Student: How does a nanobody grip a surface where exposed backbone and small greasy patches sit among charges of both signs? That is the problem on this DUF397 domain-containing protein from Streptomyces.

Target: MSTKRRLRKLVVDETAVYRWSVSHRHSTEGPCAEVLTLGRDGTTTRLVFLGGQGRFVPDGWLHSGCVAIGEASLNLHEPGVVRAFVDEAARRGLLGGPAEVDGWELFPAVAAARARDA

Starting nanobody: QVQLQESGGGLVQAGGSLRLSCAASGTDIGNYPMGWYRQAPGKQREWVAGITTSGTGTYADFVKGRFTISRDNAKNTVFLQMNSLKPEDTAVYYCNRLHFTDDDEELPWGKGTQVTVSS

This is the structural model for those sequences.
């Protein structure tokens, strides 16, 4: 039974507040995954970043929250990164939909948005 | 009741190809990462390939370039296309959800499908 993780708050505007956390799914023989959990109004959406094949996630004793493809890297613990994922998920109509979403599908758009704001 | 049924194995010559199927019933596997595992006699079961919910595959190092995992969520089914088969690929192949150590949401294992590669 998993211990419930402490959720952090992301304020988008006066009416849009998200709660979020980052967790690690460890595997000893297969790929690990990093998970960004987004919650609003009693619903949750998990953006799952399954490692392997050029998709980097932390291994079992590293919990940095860093996910990467090629030279692009995002730290899921950074509120600015979380905001960009919320914005992209909202734009795609994914929030309030499926409980788990492949986070790598959103990664390129988020990485591009973060690079433009740098 | 949840069941996983693997099929498509057989006897092939080295260099040959097989396409494995894994049909699930009693649960909807479409929203979870799935994987293929194999077990040769006297060895522990080992991970072969995994697939994200969006259909992107990842593979164990020994497989690189030879196998392709795919899924058809409408049919609740996962596939493994195996090309350039080698005698060391001889094993019983199983599908399941990808396993993680902290919360094992393993489905009941099927009987598997035997793959035998002759030299």
């Amino acid at each position: 039974m998993s211990t419930k993780r402490r959720l952090r708050k992301l304020v988008v505007d006066e009416t849009a507040v998200y709660r979020w956390s980052v967790s690690h799914r460890h595997s000893t023989e297969g790929p690990c995954a990093e998970v960004l959990t987004l919650g609003r109004d009693g619903t949750t959406t998990r953006l799952v970043f399954l490692g392997g094949q050029g998709r980097f996630v932390p291994d079992g004793w590293l919990h940095s929250g860093c996910v990467a493809i090629g030279e692009a890297s995002l730290n899921l613990h950074e509120p600015g990164v979380v905001r960009a994922f919320v914005d992209e998920a909202a734009r795609r109509g994914l929030l309030g939909g499926p409980a788990e979403v492949d986070g790598w599908e959103l990664f390129p758009a988020v990485a591009a948005a973060r690079a433009r704001d740098a | 009741q949840v069941q996983l049924q693997e099929s498509g194995g057989g006897l092939v010559q080295a260099g040959g190809s097989l396409r494995l199927s894994c049909a699930a019933s009693g649960t909807d596997i479409g929203n979870y990462p799935m994987g293929w595992y194999r077990q040769a006699p006297g060895k522990q079961r080992e991970w072969v390939a995994g697939i994200t919910t969006s259909g992107t595959g990842t593979y164990a190092d020994f497989v690189k370039g030879r196998f392709t995992i795919s899924r058809d969520n409408a049919k609740n089914t996962v596939f493994l296309q195996m090309n350039s088969l080698k005698p060391e690929d001889t094993a019983v192949y199983y599908c399941n959800r990808l396993h993680f150590t902290d919360d094992d949401e393993e489905l009941p294992w099927g009987k598997g499908t035997q793959v035998t590669v002759s030299s």

Tutor: It has to cover the greasy parts while finding partners for the polar groups it buries. Every structure and binding change here is a computer prediction, with nothing measured. Numbering runs sequentially along each chain, without an antibody scheme, and all mutations are in the binder.

At the start, the binder's CDR2 lies along target L50, G51, Q53, R55, D102 and E105. CDR3 meets the target around R25 to A33, and framework W47 rests on target E29, G30 and P31.

Student: What happens with N31L in CDR1, plus T53N and S54H in CDR2?

Tutor: The calculation disfavors this variant. Binder N31 and T53 only graze the target, but S54 hydrogen-bonds to target D102 and E105. A bulky histidine may fit poorly there, though the variant has no reliable pose to check.

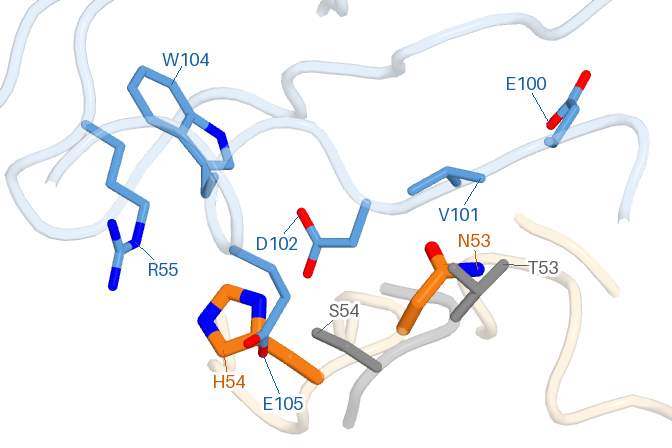
S54H and T53N near target E100, D102 and E105, with old side chains gray, new ones orange and target residues blue. The close-ups each come from a single predicted structure, whose polar contacts are dashed; the text counts only contacts that most of the models share.

Student: And G57H with T58S, both in CDR2?

Tutor: They are strongly disfavored, and the binder cannot be placed with confidence. Its G57 skims target Q53 and R55, while T58 hydrogen-bonds to the backbone of target G51. Serine keeps a hydroxyl, so the lost methyl or the added ring could be responsible.

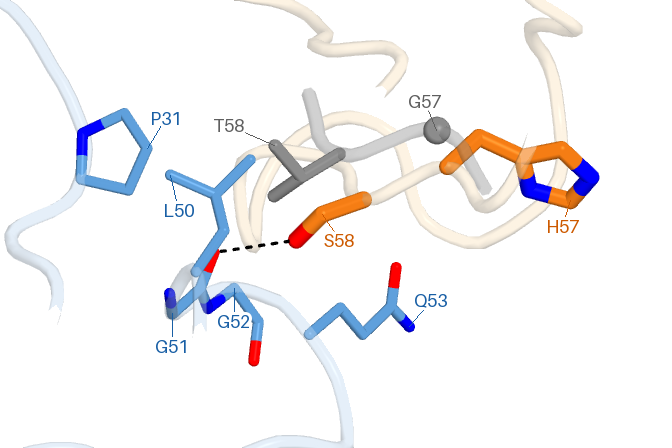
T58S and G57H beside target P31, L50, G51 and Q53.

Student: What about T58Y, with H99R and F100L in CDR3?

Tutor: The calculation comes down heavily against them. Binder H99 contributes little contact, but T58 has its hydrogen bond and F100 covers target R25, H26, S27, C32 and A33. Both may be disturbed, although no dependable pose emerges.

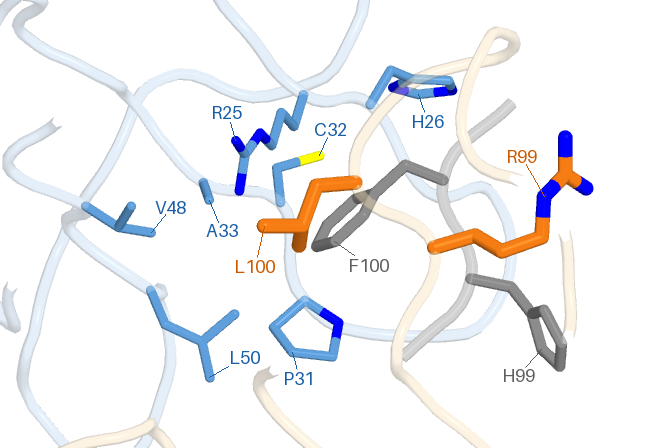
F100L and H99R laid onto the earlier pose, near target R25, H26, C32 and A33.

Student: Suppose N31L is paired with T52S in CDR2.

Tutor: That pair is favored and becomes the baseline. Where asparagine just brushed target E100, L31 lies against target P98 and A99 and forms a backbone-to-backbone hydrogen bond with E100. Leucine plausibly suits those nonpolar neighbors. Binder S52 gives up threonine's packing against target L50 and D102 but keeps the D102 hydrogen bond, and T58 gains contact with target P31. Since N31L also appears in a disfavored variant, its company evidently matters.

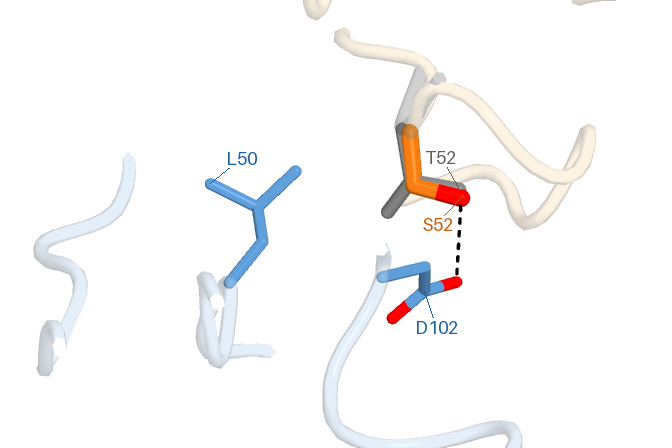
T52S beside target L50 and D102.

Student: How do F100L and T101P fare in CDR3?

Tutor: They are disfavored by a wide margin, with no trustworthy pose. In the baseline, F100 touches target R25, H26, C32 and A33, and T101 hydrogen-bonds to the backbone of target H26. Proline has neither a backbone NH nor a hydroxyl to donate, which may matter alongside the loss of the ring.

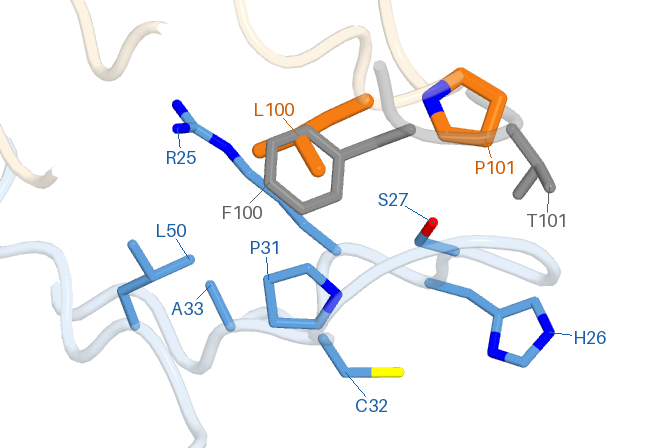
F100L and T101P laid onto the earlier pose, near target R25, H26, C32 and A33.

Student: What of P33V in CDR1 with H99P in CDR3?

Tutor: The calculation favors them, and both are carried forward. Both old residues make only glancing contact. Now V33 meets target L50 and hydrogen-bonds through its backbone to target E100, perhaps because replacing proline frees an NH. The backbone of P99 bonds to target R25.

Nearby contacts rearrange too. Binder R97 gains a salt bridge with target E100, while approaching the like-charged target R46. Binder L98 leaves target L50, and F100 leaves target H26 and C32, now lying among R25, A33, V35, V48, L50 and E100.

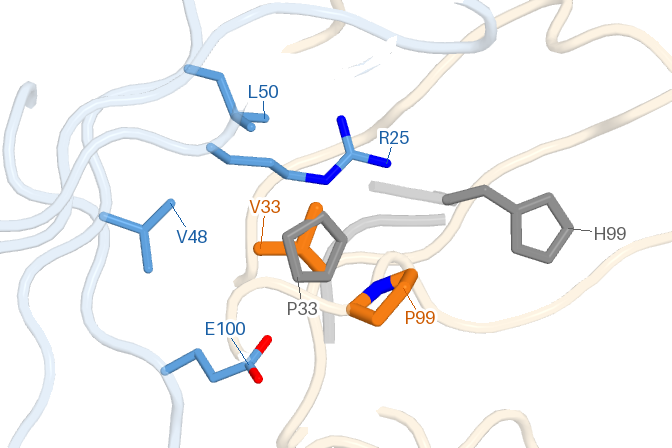
P33V and H99P with target R25, V48, L50 and E100.

Student: And if CDR3 takes P99L and F100Q?

Tutor: That variant is strongly disfavored. L99 reaches target A33 and V48, and the backbone bond to target R25 passes to Q100. But the phenylalanine's broad packing disappears, and binder V33 loses target L50. Polar glutamine is probably a poor cover for this greasy patch, and removing proline may also loosen the loop.

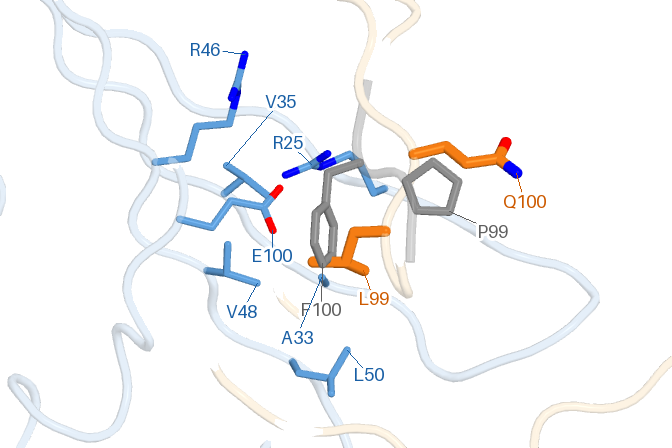
F100Q and P99L near target R25, A33, V35, V48 and L50.

Student: Do T53K, S54R and F100K help, given the acids nearby?

Tutor: No, the calculation strongly disfavors them and finds no convincing pose. Baseline T53 hydrogen-bonds to the backbone of target E100, and S54 to target D102. Long cationic chains may be unable to reproduce those close bonds, while K100 would bring charge to the patch around target V48.

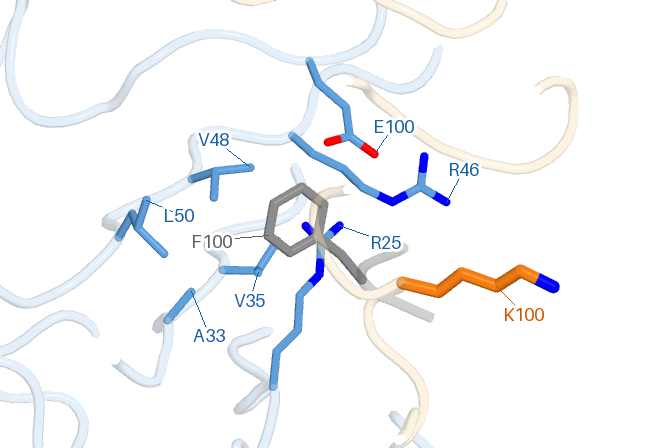
F100K with target R25, V35, R46, V48 and L50.

Student: How about T56Y in CDR2, with L98P and T101N in CDR3?

Tutor: This set is heavily disfavored. Y56 still touches target R55, adds Q53 and bonds to the G52 backbone, but loses threonine's bond to target D102. P98 drops leucine's contact with target P31, and N101 stays peripheral. Binder T53 and T58 also lose their bonds to the target backbone, so the new contacts seem to come at the expense of an existing network.

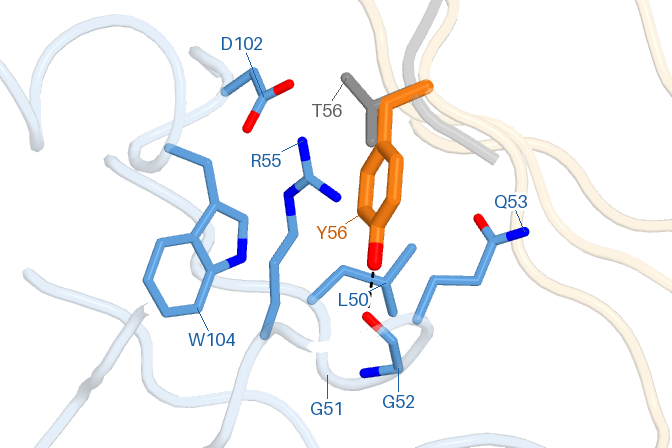
T56Y near target G52, Q53, R55 and D102.

Student: What do L31K and P99I do?

Tutor: The calculation disfavors them by a large margin. K31 keeps the backbone bond to target E100 but loses the packing against target P98 and A99. I99 merely grazes target R25, without proline's backbone bond. Binder T56 and T58 also lose contact with target R55 and P31, respectively. Either mutation could be the main cost.

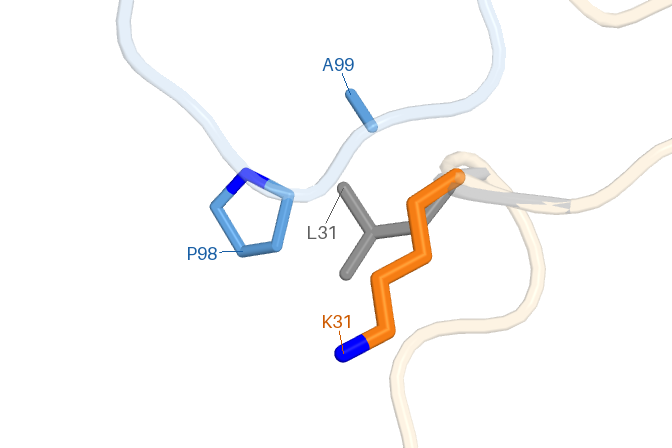
L31K beside target P98 and A99.

Student: And L31W with Y32H, both in CDR1?

Tutor: They are disfavored, for reasons the contacts don't reveal. W31 keeps leucine's contacts with target P98, A99 and E100, and H32 brushes target E100 as lightly as tyrosine does.

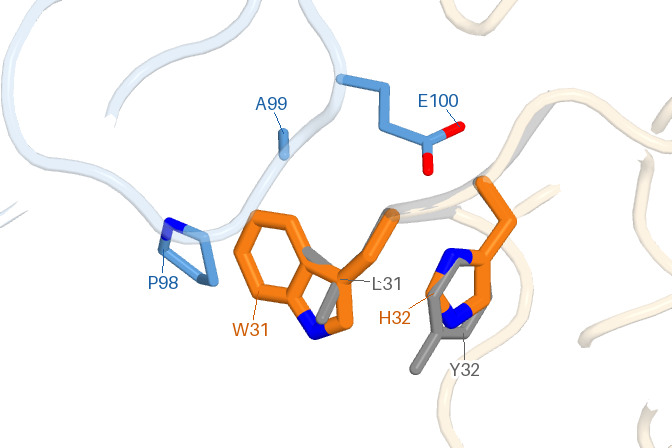
L31W and Y32H near target P98, A99 and E100.

Student: What about Y32K, G57Q and F100I, one in each CDR?

Tutor: The calculation favors this variant, making it the baseline. Where glycine skimmed target Q53, Q57 makes a backbone hydrogen bond to target R55. I100 covers less than phenylalanine did, touching target R46, V48 and E100, but stays hydrophobic. K32 trades a faint contact with target E100 for a place near target R46, which should repel it. The gain belongs to the set, and not every member need be helping.

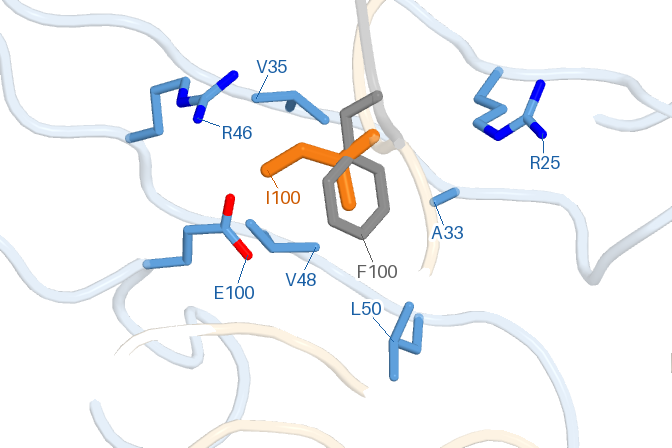
F100I among target R25, V35, R46, V48 and E100.

Student: How does L31M with S54G compare?

Tutor: It is disfavored. M31 retains target P98 but loses A99 and the backbone bond to E100. G54 has no hydroxyl for target D102 and hardly reaches E105. Binder V33 and T53 lose their bonds to target E100 as well, suggesting that CDR1 and CDR2 hold this stretch cooperatively.

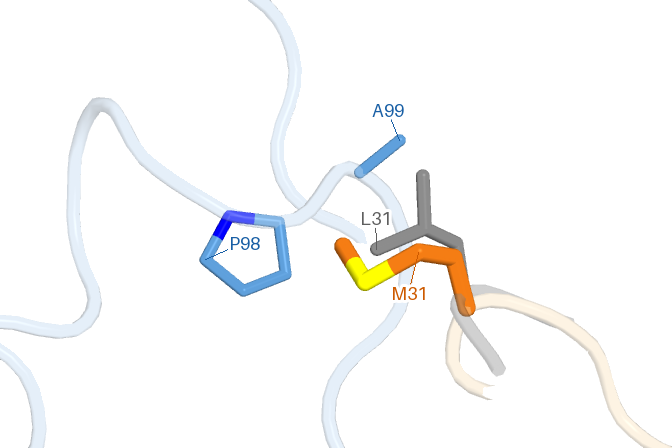
L31M beside target P98 and A99.

Student: And L31I, V33S and T53N together?

Tutor: Those are strongly disfavored, leaving the pose unresolved. All the replaced residues hydrogen-bond to target E100 in the baseline. Isoleucine's branching might alter the fit at target P98, and serine offers target L50 less nonpolar surface, but neither effect is isolated.

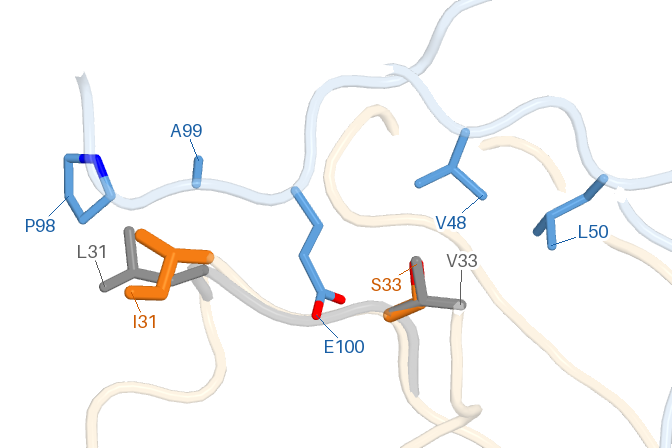
L31I and V33S laid onto the earlier pose, near target L50, P98, A99 and E100.

Student: What if Q57N comes with R97Q in CDR3?

Tutor: The calculation weighs heavily against that, and gives no secure placement. Neutralizing R97 would relieve repulsion from target R46 but remove the salt bridge with target E100, which may be worth more. Shortening Q57 could also disturb its backbone bond to target R55.

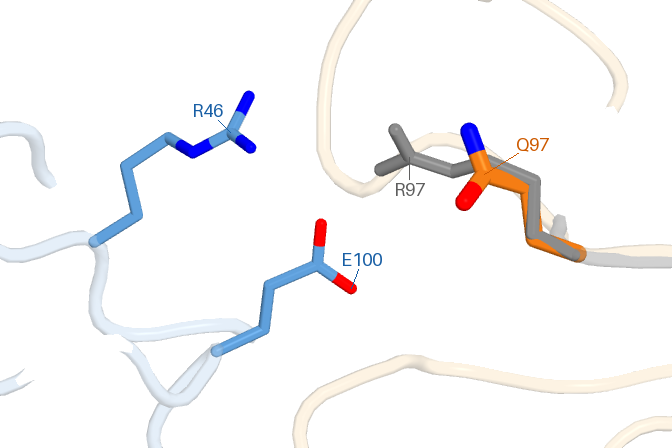
R97Q laid onto the earlier pose, with target R46 and E100.

Student: Consider P99F and D104E in CDR3.

Tutor: They are disfavored by a large margin. F99 lies against target R25, A33 and L50 but lacks proline's backbone bond to R25. E104 loses aspartate's salt bridge with target R46 while remaining near the like-charged target E100. Binder D103 takes over that bridge, yet L31 and T53 lose their bonds to target E100. The added bulk may unsettle the neighboring loops.

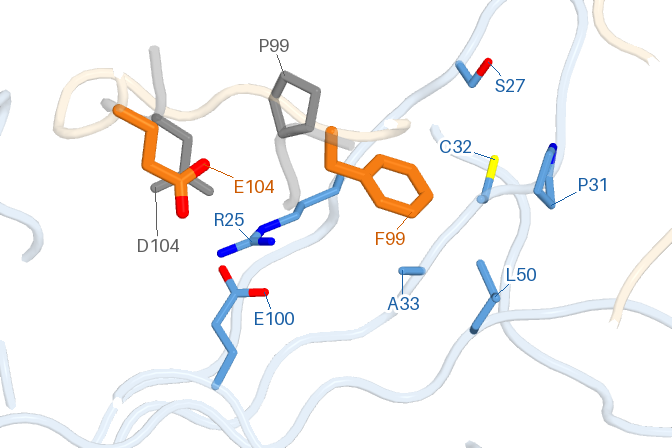
P99F and D104E near target R25, A33, L50 and E100.

Student: What about restoring glycine with Q57G, alongside T58Y?

Tutor: The calculation disfavors the pair. G57 loses the backbone bond to target R55. Y58 spreads over target L50, G51, G52 and Q53, but gives up threonine's bond to G51 and contact with P31. Binder T56 loses target R55 and D102 too. Wider coverage apparently fails to repay the lost hydrogen bonds.

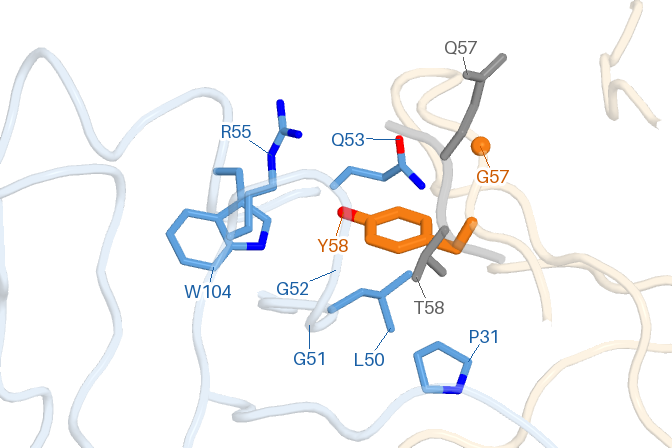
T58Y and Q57G near target L50, G51, G52, Q53 and R55.

Student: And the smaller side chains of T53A, T56G and I100S?

Tutor: They are strongly disfavored, with no credible pose. The variant removes the threonine hydroxyls that serve target E100 and D102, along with the hydrophobic chain beside target V48. It plausibly strips away too much at once.

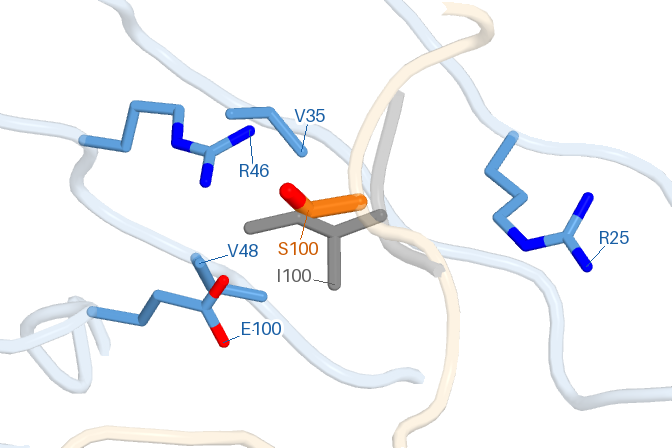
I100S laid onto the earlier pose, near target R46, V48 and E100.

Student: How do T53H, Q57E and I100M turn out?

Tutor: The calculation disfavors them sharply. The pose shifts, and none of the new residues keeps a stable contact, whereas the old ones engage target E100, R55, R46 and V48. Binder L31 also comes away from target P98, A99 and E100. With the whole binder displaced, the cause is hard to assign.

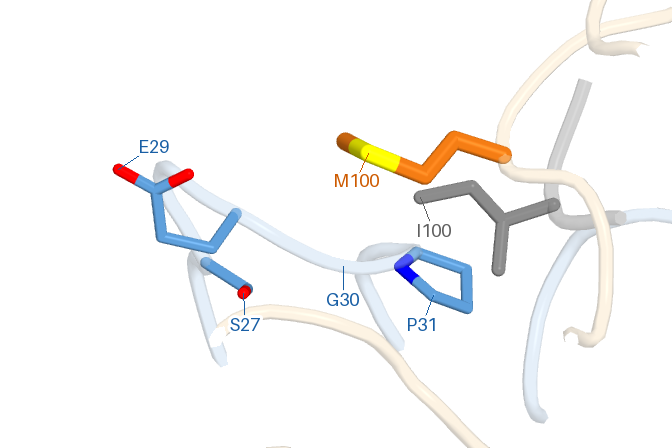
I100M with the old binder laid onto the new pose, near target S27, E29, G30 and P31.

Student: Which design is best overall?

Tutor: The one carrying N31L, Y32K, P33V, T52S, G57Q, H99P and F100I. The calculation strongly favors it over the start, and its predicted interface is confident.

Final nanobody: QVQLQESGGGLVQAGGSLRLSCAASGTDIGLKVMGWYRQAPGKQREWVAGISTSGTQTYADFVKGRFTISRDNAKNTVFLQMNSLKPEDTAVYYCNRLPITDDDEELPWGKGTQVTVSS

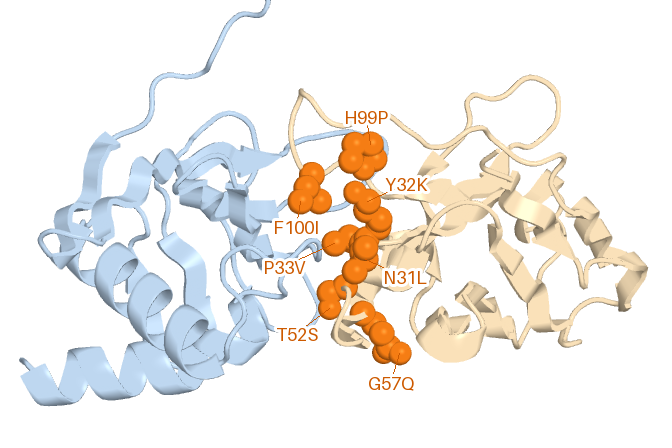
The whole final complex, with the target pale blue, the binder pale orange and side chains that differ from the start as orange spheres.

Student: So what does this target want from a binder?

Tutor: The predictions favor a close hold on the target's P98 to D102 loop, though the mutations come in groups, so preferences at individual positions are inferences. Binder L31 and V33 supply moderate nonpolar side chains for target P98, A99 and L50, plus backbone bonds to E100. Small hydroxyl residues at binder 52, 53, 54, 56 and 58 bond to target D102 and the backbones of E100 and G51, while Q57 bonds to target R55 through its own backbone.

Elsewhere, the predictions favor keeping binder W47 against target E29 to P31, proline at 99 by target R25, and a hydrophobic residue such as isoleucine at 100 by target V48. Binder R97 and D104 pair with target E100 and R46, respectively. Variants that enlarge or strip the small CDR2 hydroxyl residues, replace P99, make position 100 polar or disturb those salt bridges are disfavored, even when they add contacts elsewhere.